Engineer: The target is a GHMP kinase C-terminal domain-containing protein from Chloroflexota.

Target sequence: MVEPVAIGAPLTLLIGDSGVRSETRLPVGEVRRRWAAEPARYEALFDAVGAVVARVRAALASGDRAELGRLLDENQALLQEIGVSSPELDRLVAAARGAGALGAKLSGAGWGGVMIALVDDERREAVRAALLEAGAARVLETVVA

Starting minibinder: MLPRFIPLIFNIKNYKKPFGDDYPDDEEEEIYEELEEIYDENKPGIYLVETDDYTKLVLVDPQ

This is the structural model for those sequences.
């Protein structure tokens, strides 16, 4: 099932490309192995991600950018605990947050790839510069309405 | 320049799926084709992708 999600206010996202690709194994396979070793822990983590998804849908619909930013950060912390982030992505996420992004998290399957940062007009260019300085291969921008 | 589809959040619902579920199947191909149609029709936005096995929020970028 594919359905549009209501967006109550425009969102500006910066997309930081870490320049790193997972070339030897898939993060999903590693997560499954960890889950098999610690099923109660990983099931609780997956349930927490599910709760974040529900709150993100509500924040998108209401246009609450501050809440959306907090939820992106919460999801990033959960993904780090699950083990799908990387030093490169962690550095980019920290740089974006330190420069004033409302929230930031990895995108895609993890272990390389891209991260996203939610920004307002005031901090957008500071966050872009911080991402480049932290080693992003490129920084792209999209506005979602 | 931008990727057409950017996964924002991914949540696994079926933890006990058999080994090998990480690879695309017919349902995944149908979802991808549906997202491609949305992109080709220039309908940017955030989309909920929901199956019995997972939930995703996916950004479809403007052309």
């Amino acid at each position: 099932m594919v359905e549009p999600v209501a967006i109550g206010a425009p969102l500006t996202l910066l997309i930081g490309d870490s320049g790193v690709r997972s070339e030897t194994r898939l993060p999903v396979g590693e997560v499954r192995r960890r889950w098999a070793a610690e099923p109660a822990r990983y099931e609780a983590l997956f349930d927490a991600v599910g709760a974040v998804v529900a709150r993100v849908r509500a924040a998108l619909a209401s246009g609450d950018r501050a809440e959306l930013g907090r939820l992106l950060d919460e999801n990033q912390a959960l993904l780090q605990e699950i083990g799908v982030s990387s030093p490169e992505l962690d550095r980019l996420v920290a740089a974006a947050r330190g420069a004033g992004a409302l929230g930031a998290k990895l995108s895609g399957a993890g272990w390389g790839g891209v991260m996203i940062a939610l920004v307002d007009d005031e901090r957008r260019e500071a966050v872009r510069a911080a991402l480049l300085e932290a080693g992003a291969a490129r920084v792209l921008e999209t506005v979602v309405a | 320049m931008l990727p057409r589809f950017i996964p924002l959040i991914f949540n696994i619902k079926n933890y006990k799926k058999p080994f090998g579920d990480d690879y695309p199947d017919d349902e995944e191909e149908e979802i991808y084709e549906e997202l491609e149609e949305i992109y080709d029709e220039n309908k940017p936005g955030i989309y909920l992708v929901e199956t019995d096995d997972y939930t995703k929020l996916v950004l479809v970028d403007p052309q």

Analyst: Every structure here is computed, and each effect on binding comes from a calculation rather than an experiment.

Engineer: What does p.Leu8Trp/p.Ile46Arg do to the starting binder?

Analyst: Predicted binding is far weaker, so the start remains the reference, the design to beat. Binder Leu8 makes a backbone hydrogen bond to target Lys105, while binder Ile46 pairs with target Val5 and nestles among Ile7, Leu60 and Val144. The mutant cannot be placed reliably. A charge in that greasy patch is a plausible cause, but the bulky tryptophan could also be responsible.

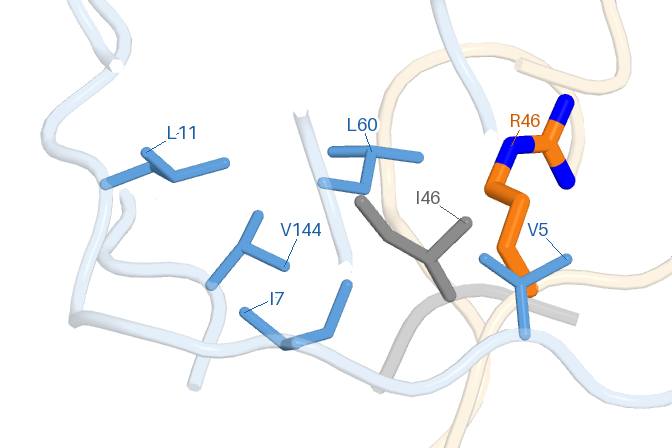
The p.Ile46Arg site near target Val5, Ile7, Leu60 and Val144, with the old side chain gray, the new one orange and target residues blue. Dashes in these pictures mark polar contacts in a single prediction; some don't hold up in repeat predictions, and the text doesn't count them.

Engineer: How about p.Leu2Arg/p.Tyr47Gln?

Analyst: That design scores below the reference. Binder Leu2 rests on target Leu140, whereas arginine finds no lasting partner. Binder Gln47 keeps the tyrosine's contacts with target Val2 and Pro4 but loses Glu3. Binder Arg4 also ends up near target Arg138, so charge repulsion may add to the lost nonpolar contact.

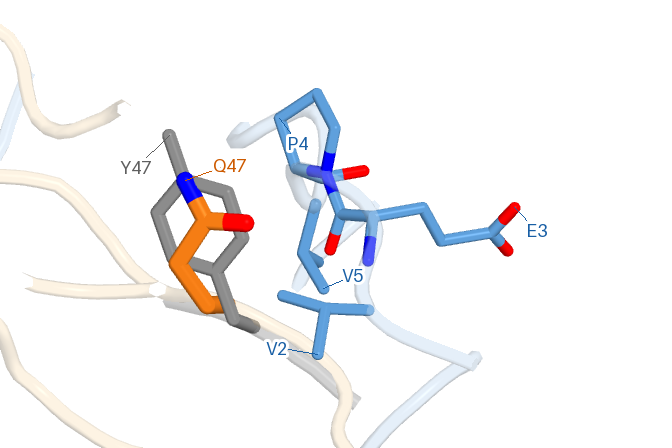
The p.Tyr47Gln site with target Val2, Glu3, Pro4 and Val5.

Engineer: And p.Asn11Ala?

Analyst: Predicted binding is about the same, and the reference stays. Binder Asn11 touches target Val49 and hydrogen-bonds to the Gly50 backbone. Alanine gives up that bond and sits against Val49 and Val53, so a small nonpolar contact seems an even trade.

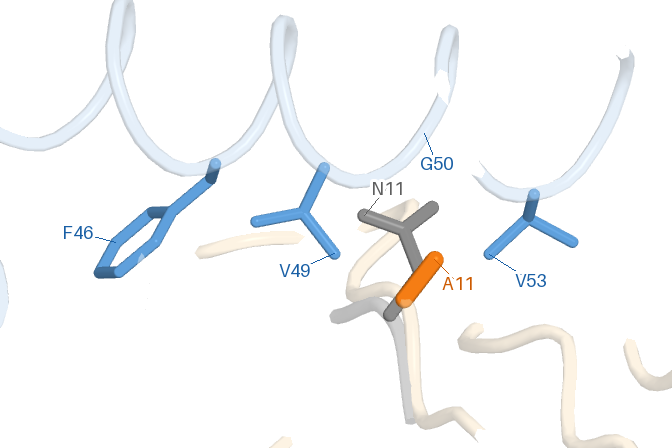
The p.Asn11Ala site with target Phe46, Val49, Gly50 and Val53.

Engineer: What happens with p.Tyr15Pro/p.Asp21Gly?

Analyst: It comes out ahead in the prediction and becomes the reference. Binder Pro15 keeps the tyrosine's contacts with target Trp35 and Phe46, giving up Glu43 and a hydrogen bond to Asp47. Binder Gly21 grazes target Val28, where aspartate had no stable partner. Binder Ile12 now reaches target Phe46, and binder Pro18 reaches target Val28. A rigid proline and a flexible glycine may reshape the loop favorably, though neither can be credited alone.

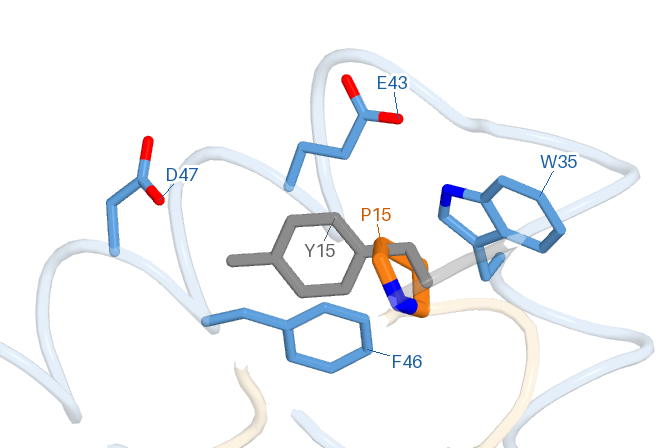
The p.Tyr15Pro site with target Trp35, Glu43, Phe46 and Asp47.

Engineer: On that background, what does p.Leu8Ile do?

Analyst: It is expected to hurt. Either residue at binder position 8 bonds through its backbone to target Lys105 and touches Ile116, so the contacts don't explain the drop. Isoleucine branches closer to the backbone and may fit less comfortably.

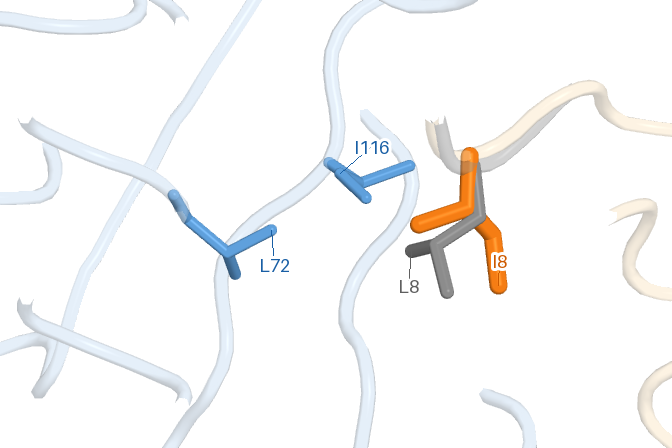
The p.Leu8Ile site with target Leu72 and Ile116.

Engineer: What about p.Pro15Leu?

Analyst: It scores level with the reference, so proline stays. Binder Leu15 covers the same target rings, Trp35 and Phe46, and makes a backbone hydrogen bond to Arg32, while binder Lys16 loses its own bond to that arginine. Either nonpolar side chain appears to suit this aromatic surface.

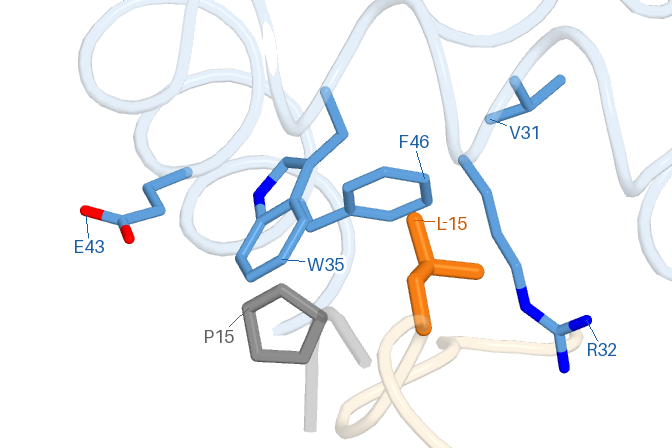
The p.Pro15Leu site with target Arg32, Trp35 and Phe46.

Engineer: How does p.Ile6Glu/p.Phe19Tyr fare?

Analyst: It falls far behind in the prediction. Binder Ile6 leans on target Ile15, which glutamate only brushes. Binder residue 19 moves from target Ala109 to Thr24 and Val28, and the salt bridge from binder Asp22 to target Arg32 disappears. Both mutations put polar groups on nonpolar side chains, and either could be the problem.

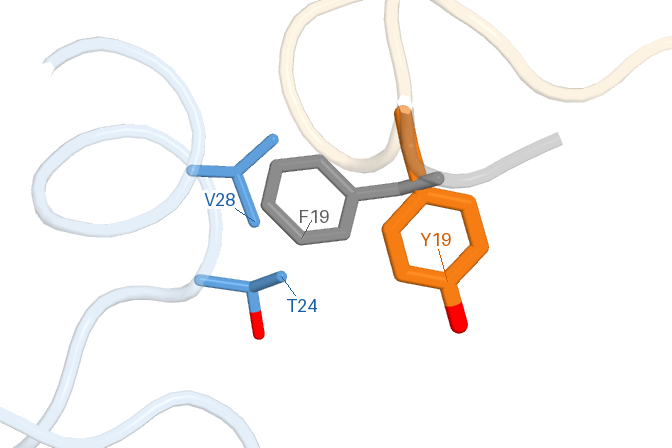
The p.Phe19Tyr site with target Thr24 and Val28, the old binder overlaid on the new pose.

Engineer: And p.Arg4Trp/p.Asp22Trp?

Analyst: Predicted binding is weaker. Binder position 4 has no consistent target contact with either side chain. Binder Trp22 touches target Ala109 but cannot replace the aspartate's salt bridge with Arg32. That lost charge pair is a likely cost, although the mutations aren't separated.

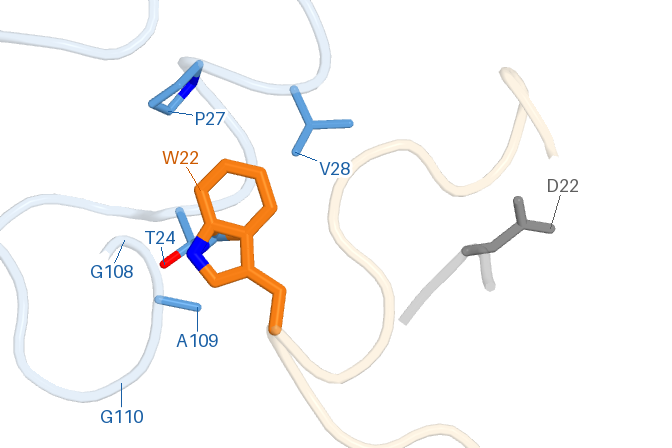
The p.Asp22Trp site with target Thr24, Val28 and Ala109, the old binder overlaid on the new pose.

Engineer: What does p.Pro18Leu do?

Analyst: This design scores below the reference. Binder Pro18 fits against target Val28, Val31 and Arg32, while leucine makes no lasting contact. Binder Lys16 and Asp22 also lose their bonds to target Arg32, suggesting that the proline ring holds the surrounding loop in position.

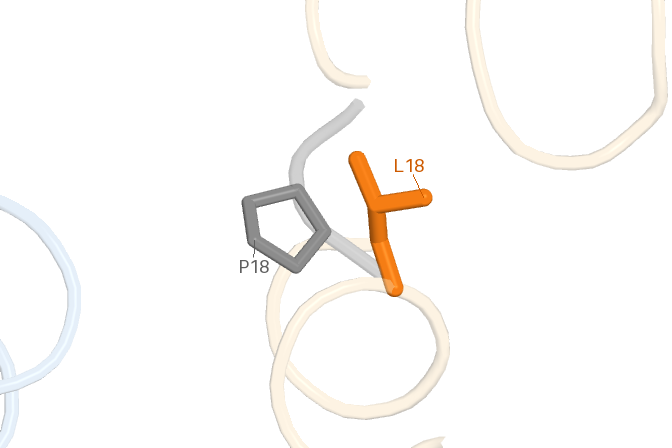
The p.Pro18Leu site, with the old binder overlaid on the new pose.

Engineer: How about p.Pro44Ala?

Analyst: Predicted binding is stronger, and this becomes the reference. Binder Pro44 touches target Thr142 and Val143, and alanine gives up both. Elsewhere, binder Tyr23 gains a hydrogen bond and side-chain contact with target Arg25, and binder Asn11 regains its bond to target Gly50. The benefit may be indirect, with a less constrained loop letting the binder settle better.

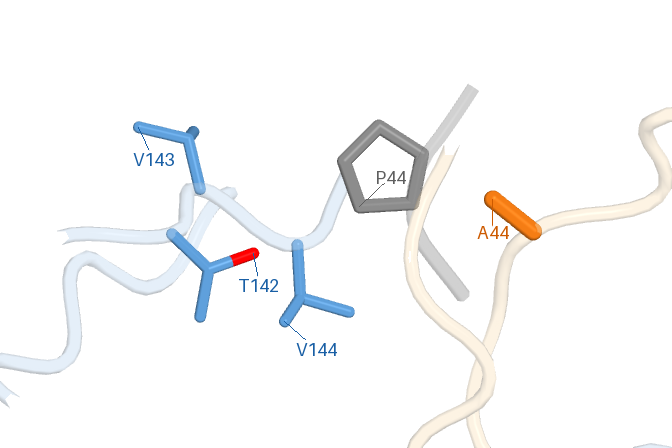
The p.Pro44Ala site with target Thr142, Val143 and Val144.

Engineer: With Ala44 in place, what does p.Phe19Leu do?

Analyst: It is expected to hurt badly. In this reference binder Phe19 lies against target Val84, whereas leucine only skims Val28. Binder Pro15 loses target Phe46, and binder Lys16 loses target Arg32 and Trp35. Being hydrophobic seems insufficient here, and the loop may need the size and flat shape of the phenyl ring.

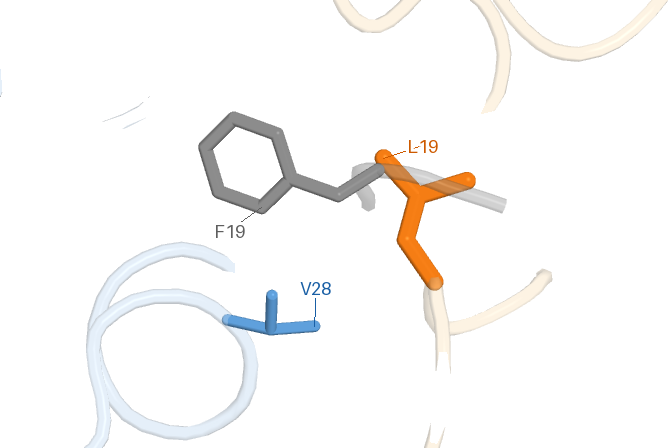
The p.Phe19Leu site with target Val28, the old binder overlaid on the new pose.

Engineer: And p.Pro18Val?

Analyst: It scores far below the reference. Of the binder proline's contacts with target Val28, Val31 and Arg32, valine keeps only a faint touch on Val28. Binder Phe19 shifts onto target Val31, Arg32 and Trp35, and binder Lys16 and Asp22 again lose their bonds to that arginine. As with leucine, a nonpolar substitute apparently cannot reproduce proline's backbone constraint.

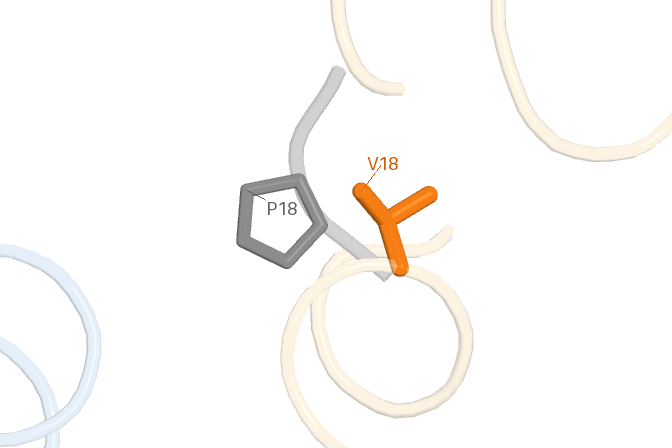
The p.Pro18Val site, with the old binder overlaid on the new pose.

Engineer: What happens with p.Ile9Phe?

Analyst: The prediction is essentially unchanged, so isoleucine stays. Binder Ile9 meets target Val53, Val56 and Asn75. Phenylalanine trades Val53 for Val52, Leu72 and Lys105, but binder Asn11 and Tyr23 lose their hydrogen bonds to the target. The pocket seems to have room for a ring, with the gains perhaps offset elsewhere.

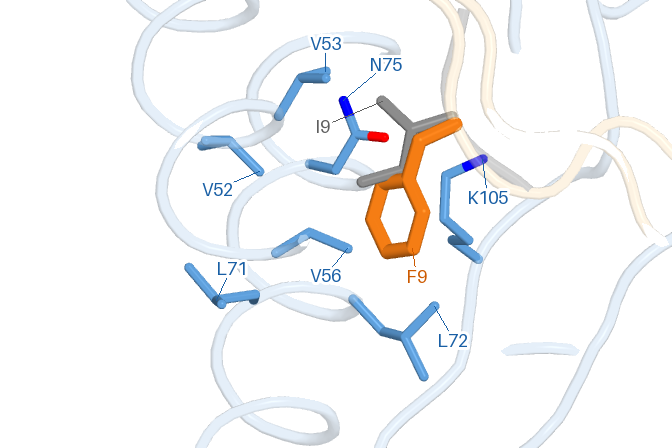
The p.Ile9Phe site with target Val52, Val53, Val56, Leu72, Asn75 and Lys105.

Engineer: And the combination p.Ile9Phe/p.Tyr54Met?

Analyst: That comes out behind in the prediction. Binder Phe9 sits much as it does alone, also reaching target Leu68, while binder Leu57 loses target Val53. Since phenylalanine alone is neutral, suspicion falls on binder Met54. Neither it nor the tyrosine holds a contact with the target, so any effect may act through the binder's own fold.

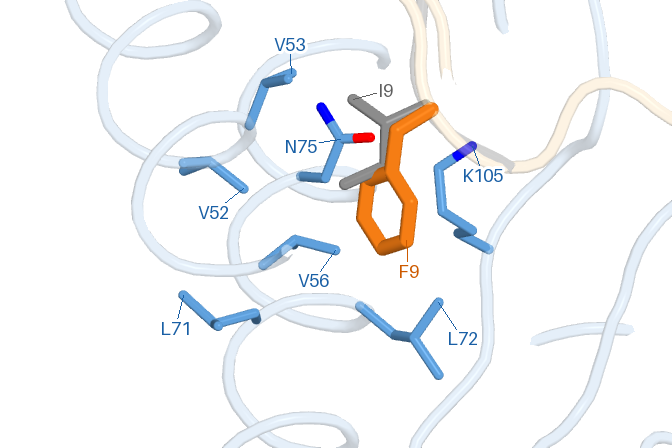
The p.Ile9Phe site in the double mutant, with target Val52, Val56, Leu72 and Asn75.

Engineer: How does p.Glu50Asn/p.Leu57Ile compare?

Analyst: Predicted binding is weaker. Binder Asn50 preserves the backbone pairing with target Met1, though binder Leu48 loses its contact there. Binder Ile57 keeps target Val53 and Val56 but, unlike leucine, misses Arg57. The fit may loosen at either site.

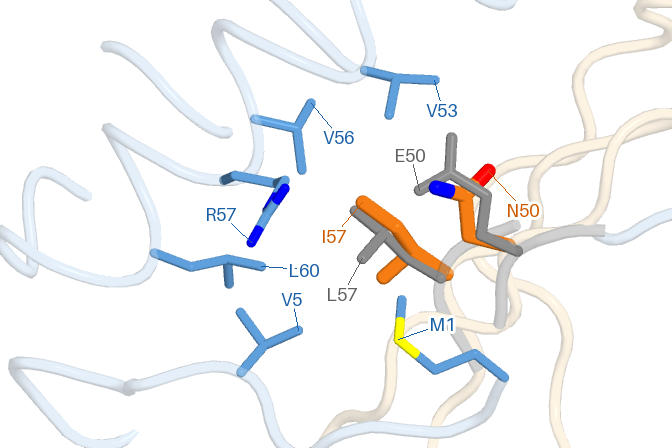
The p.Leu57Ile and p.Glu50Asn sites with target Met1, Val53, Val56 and Arg57.

Engineer: What about p.Phe19Asp?

Analyst: It lands far behind in the prediction. Binder Asp19 leaves target Val84 and only grazes Gly29 and Arg32, forming no salt bridge. Binder Ile12 loses target Phe46, and binder Lys16 loses its bond to target Arg32. A small, charged side chain probably cannot anchor this loop as the phenyl ring does.

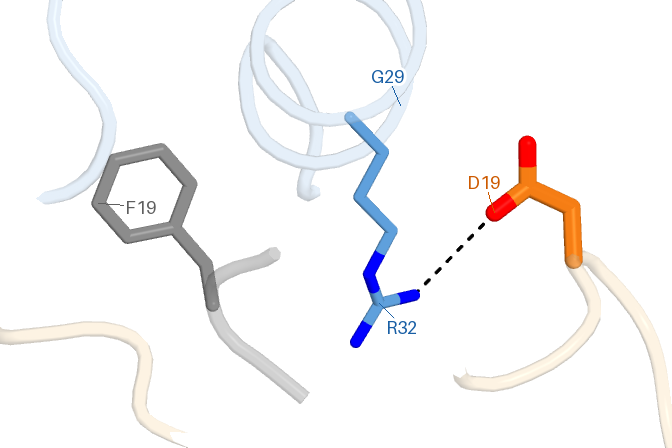
The p.Phe19Asp site with target Gly29 and Arg32, the old binder overlaid on the new pose.

Engineer: And p.Glu50His/p.Asp61Glu?

Analyst: The pair is expected to hurt. Binder His50 keeps the backbone bond to target Met1 and adds side-chain contact, while binder Glu61 preserves the hydrogen bond to target Thr142. However, binder Leu48 loses target Met1 and binder Tyr23 loses target Arg25. Those losses may matter, but can't be assigned to either mutation.

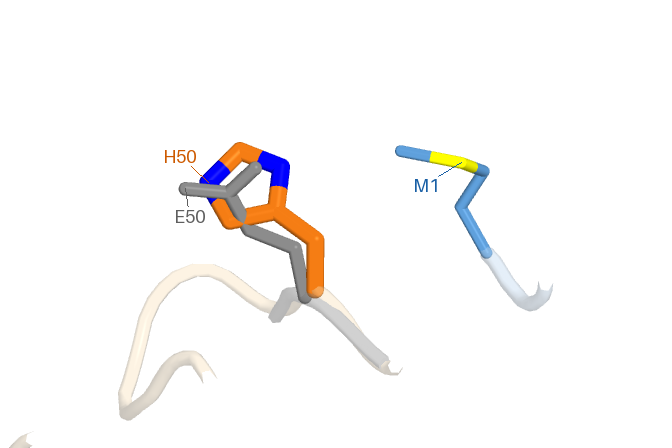
The p.Glu50His site with target Met1.

Engineer: What does p.Gly45Arg/p.Asp61Glu do?

Analyst: Predicted binding is much weaker. Binder Arg45 just reaches target Val144, where glycine had no regular contact, and binder Glu61 still bonds to target Thr142. Farther away, binder Pro18 loses target Val31 and Arg32. A long, charged residue may distort the strand leading into binder Ile46, though Glu61, never seen alone, could contribute.

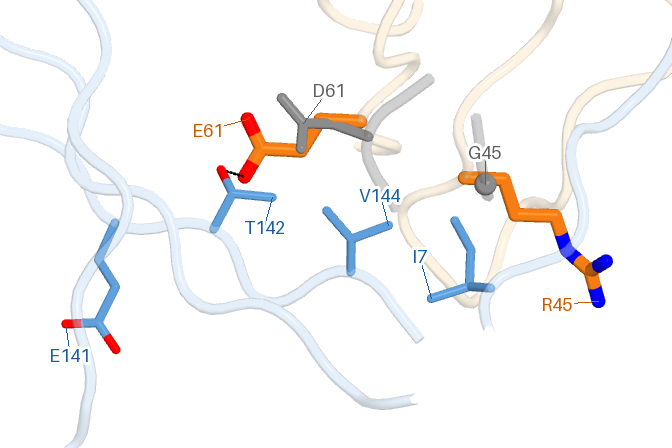
The p.Asp61Glu and p.Gly45Arg sites with target Ile7, Glu141, Thr142 and Val144.

Engineer: How about p.Glu50Val?

Analyst: It scores well below the reference, a large drop. Binder Val50 retains the backbone bond to target Met1 and adds side-chain contact, yet binder Lys16 loses target Trp35 and binder Pro18 loses target Val31 and Arg32. The local contacts don't explain this. Valine, histidine and asparagine all remove a negative charge, which might matter, but only valine appears alone.

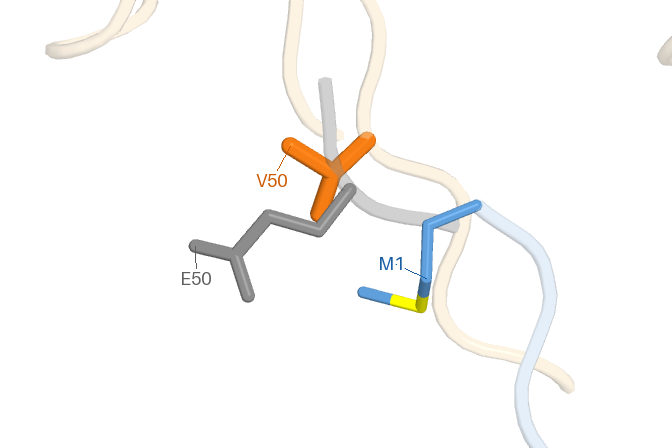
The p.Glu50Val site with target Met1.

Engineer: Which design is best overall?

Analyst: The one carrying p.Tyr15Pro/p.Asp21Gly/p.Pro44Ala. Its predicted binding is far stronger than the start's, and its interface is modelled with confidence.

Its sequence is: MLPRFIPLIFNIKNPKKPFGGDYPDDEEEEIYEELEEIYDENKAGIYLVETDDYTKLVLVDPQ

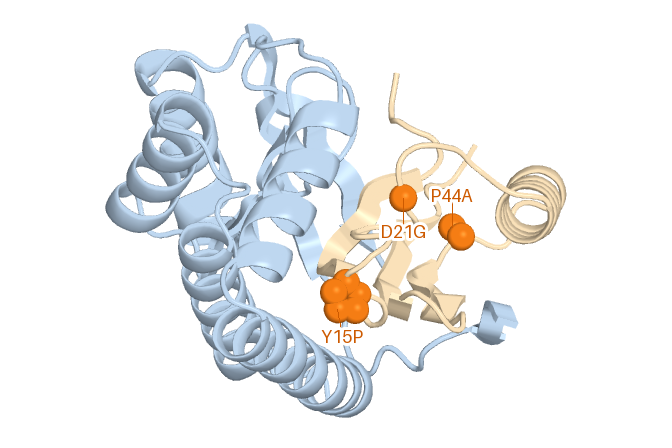
The final complex, with the target pale blue, the binder pale orange and side chains that differ from the start as orange spheres.

Engineer: So what does this target want from a binder?

Analyst: The predictions favor backbone pairing supported by nonpolar side chains. Binder residues 46, 48 and 50 pair with target Val5, Glu3 and Met1, while binder Ile46 and Leu57 cover the greasy surface around target Ile7, Val56 and Leu60. On another binder strand, Leu8 bonds to target Lys105 and is preferred to isoleucine, position 9 accepts isoleucine or phenylalanine, and position 11 accepts asparagine or alanine.

The binder's long loop appears especially selective. The predictions favor proline or leucine at 15 against target Trp35 and Phe46, proline at 18 against target Val28, Val31 and Arg32, and phenylalanine at 19. The best design also has Gly21, Asp22 paired with target Arg32, Tyr23 against target Arg25, and alanine at 44.

They argue against replacing binder Pro18, Phe19 or Glu50 and, less certainly because those mutations come in pairs, against charges at binder positions 6, 45 and 46. An added local contact is of little predicted value when the loop loses its hold elsewhere.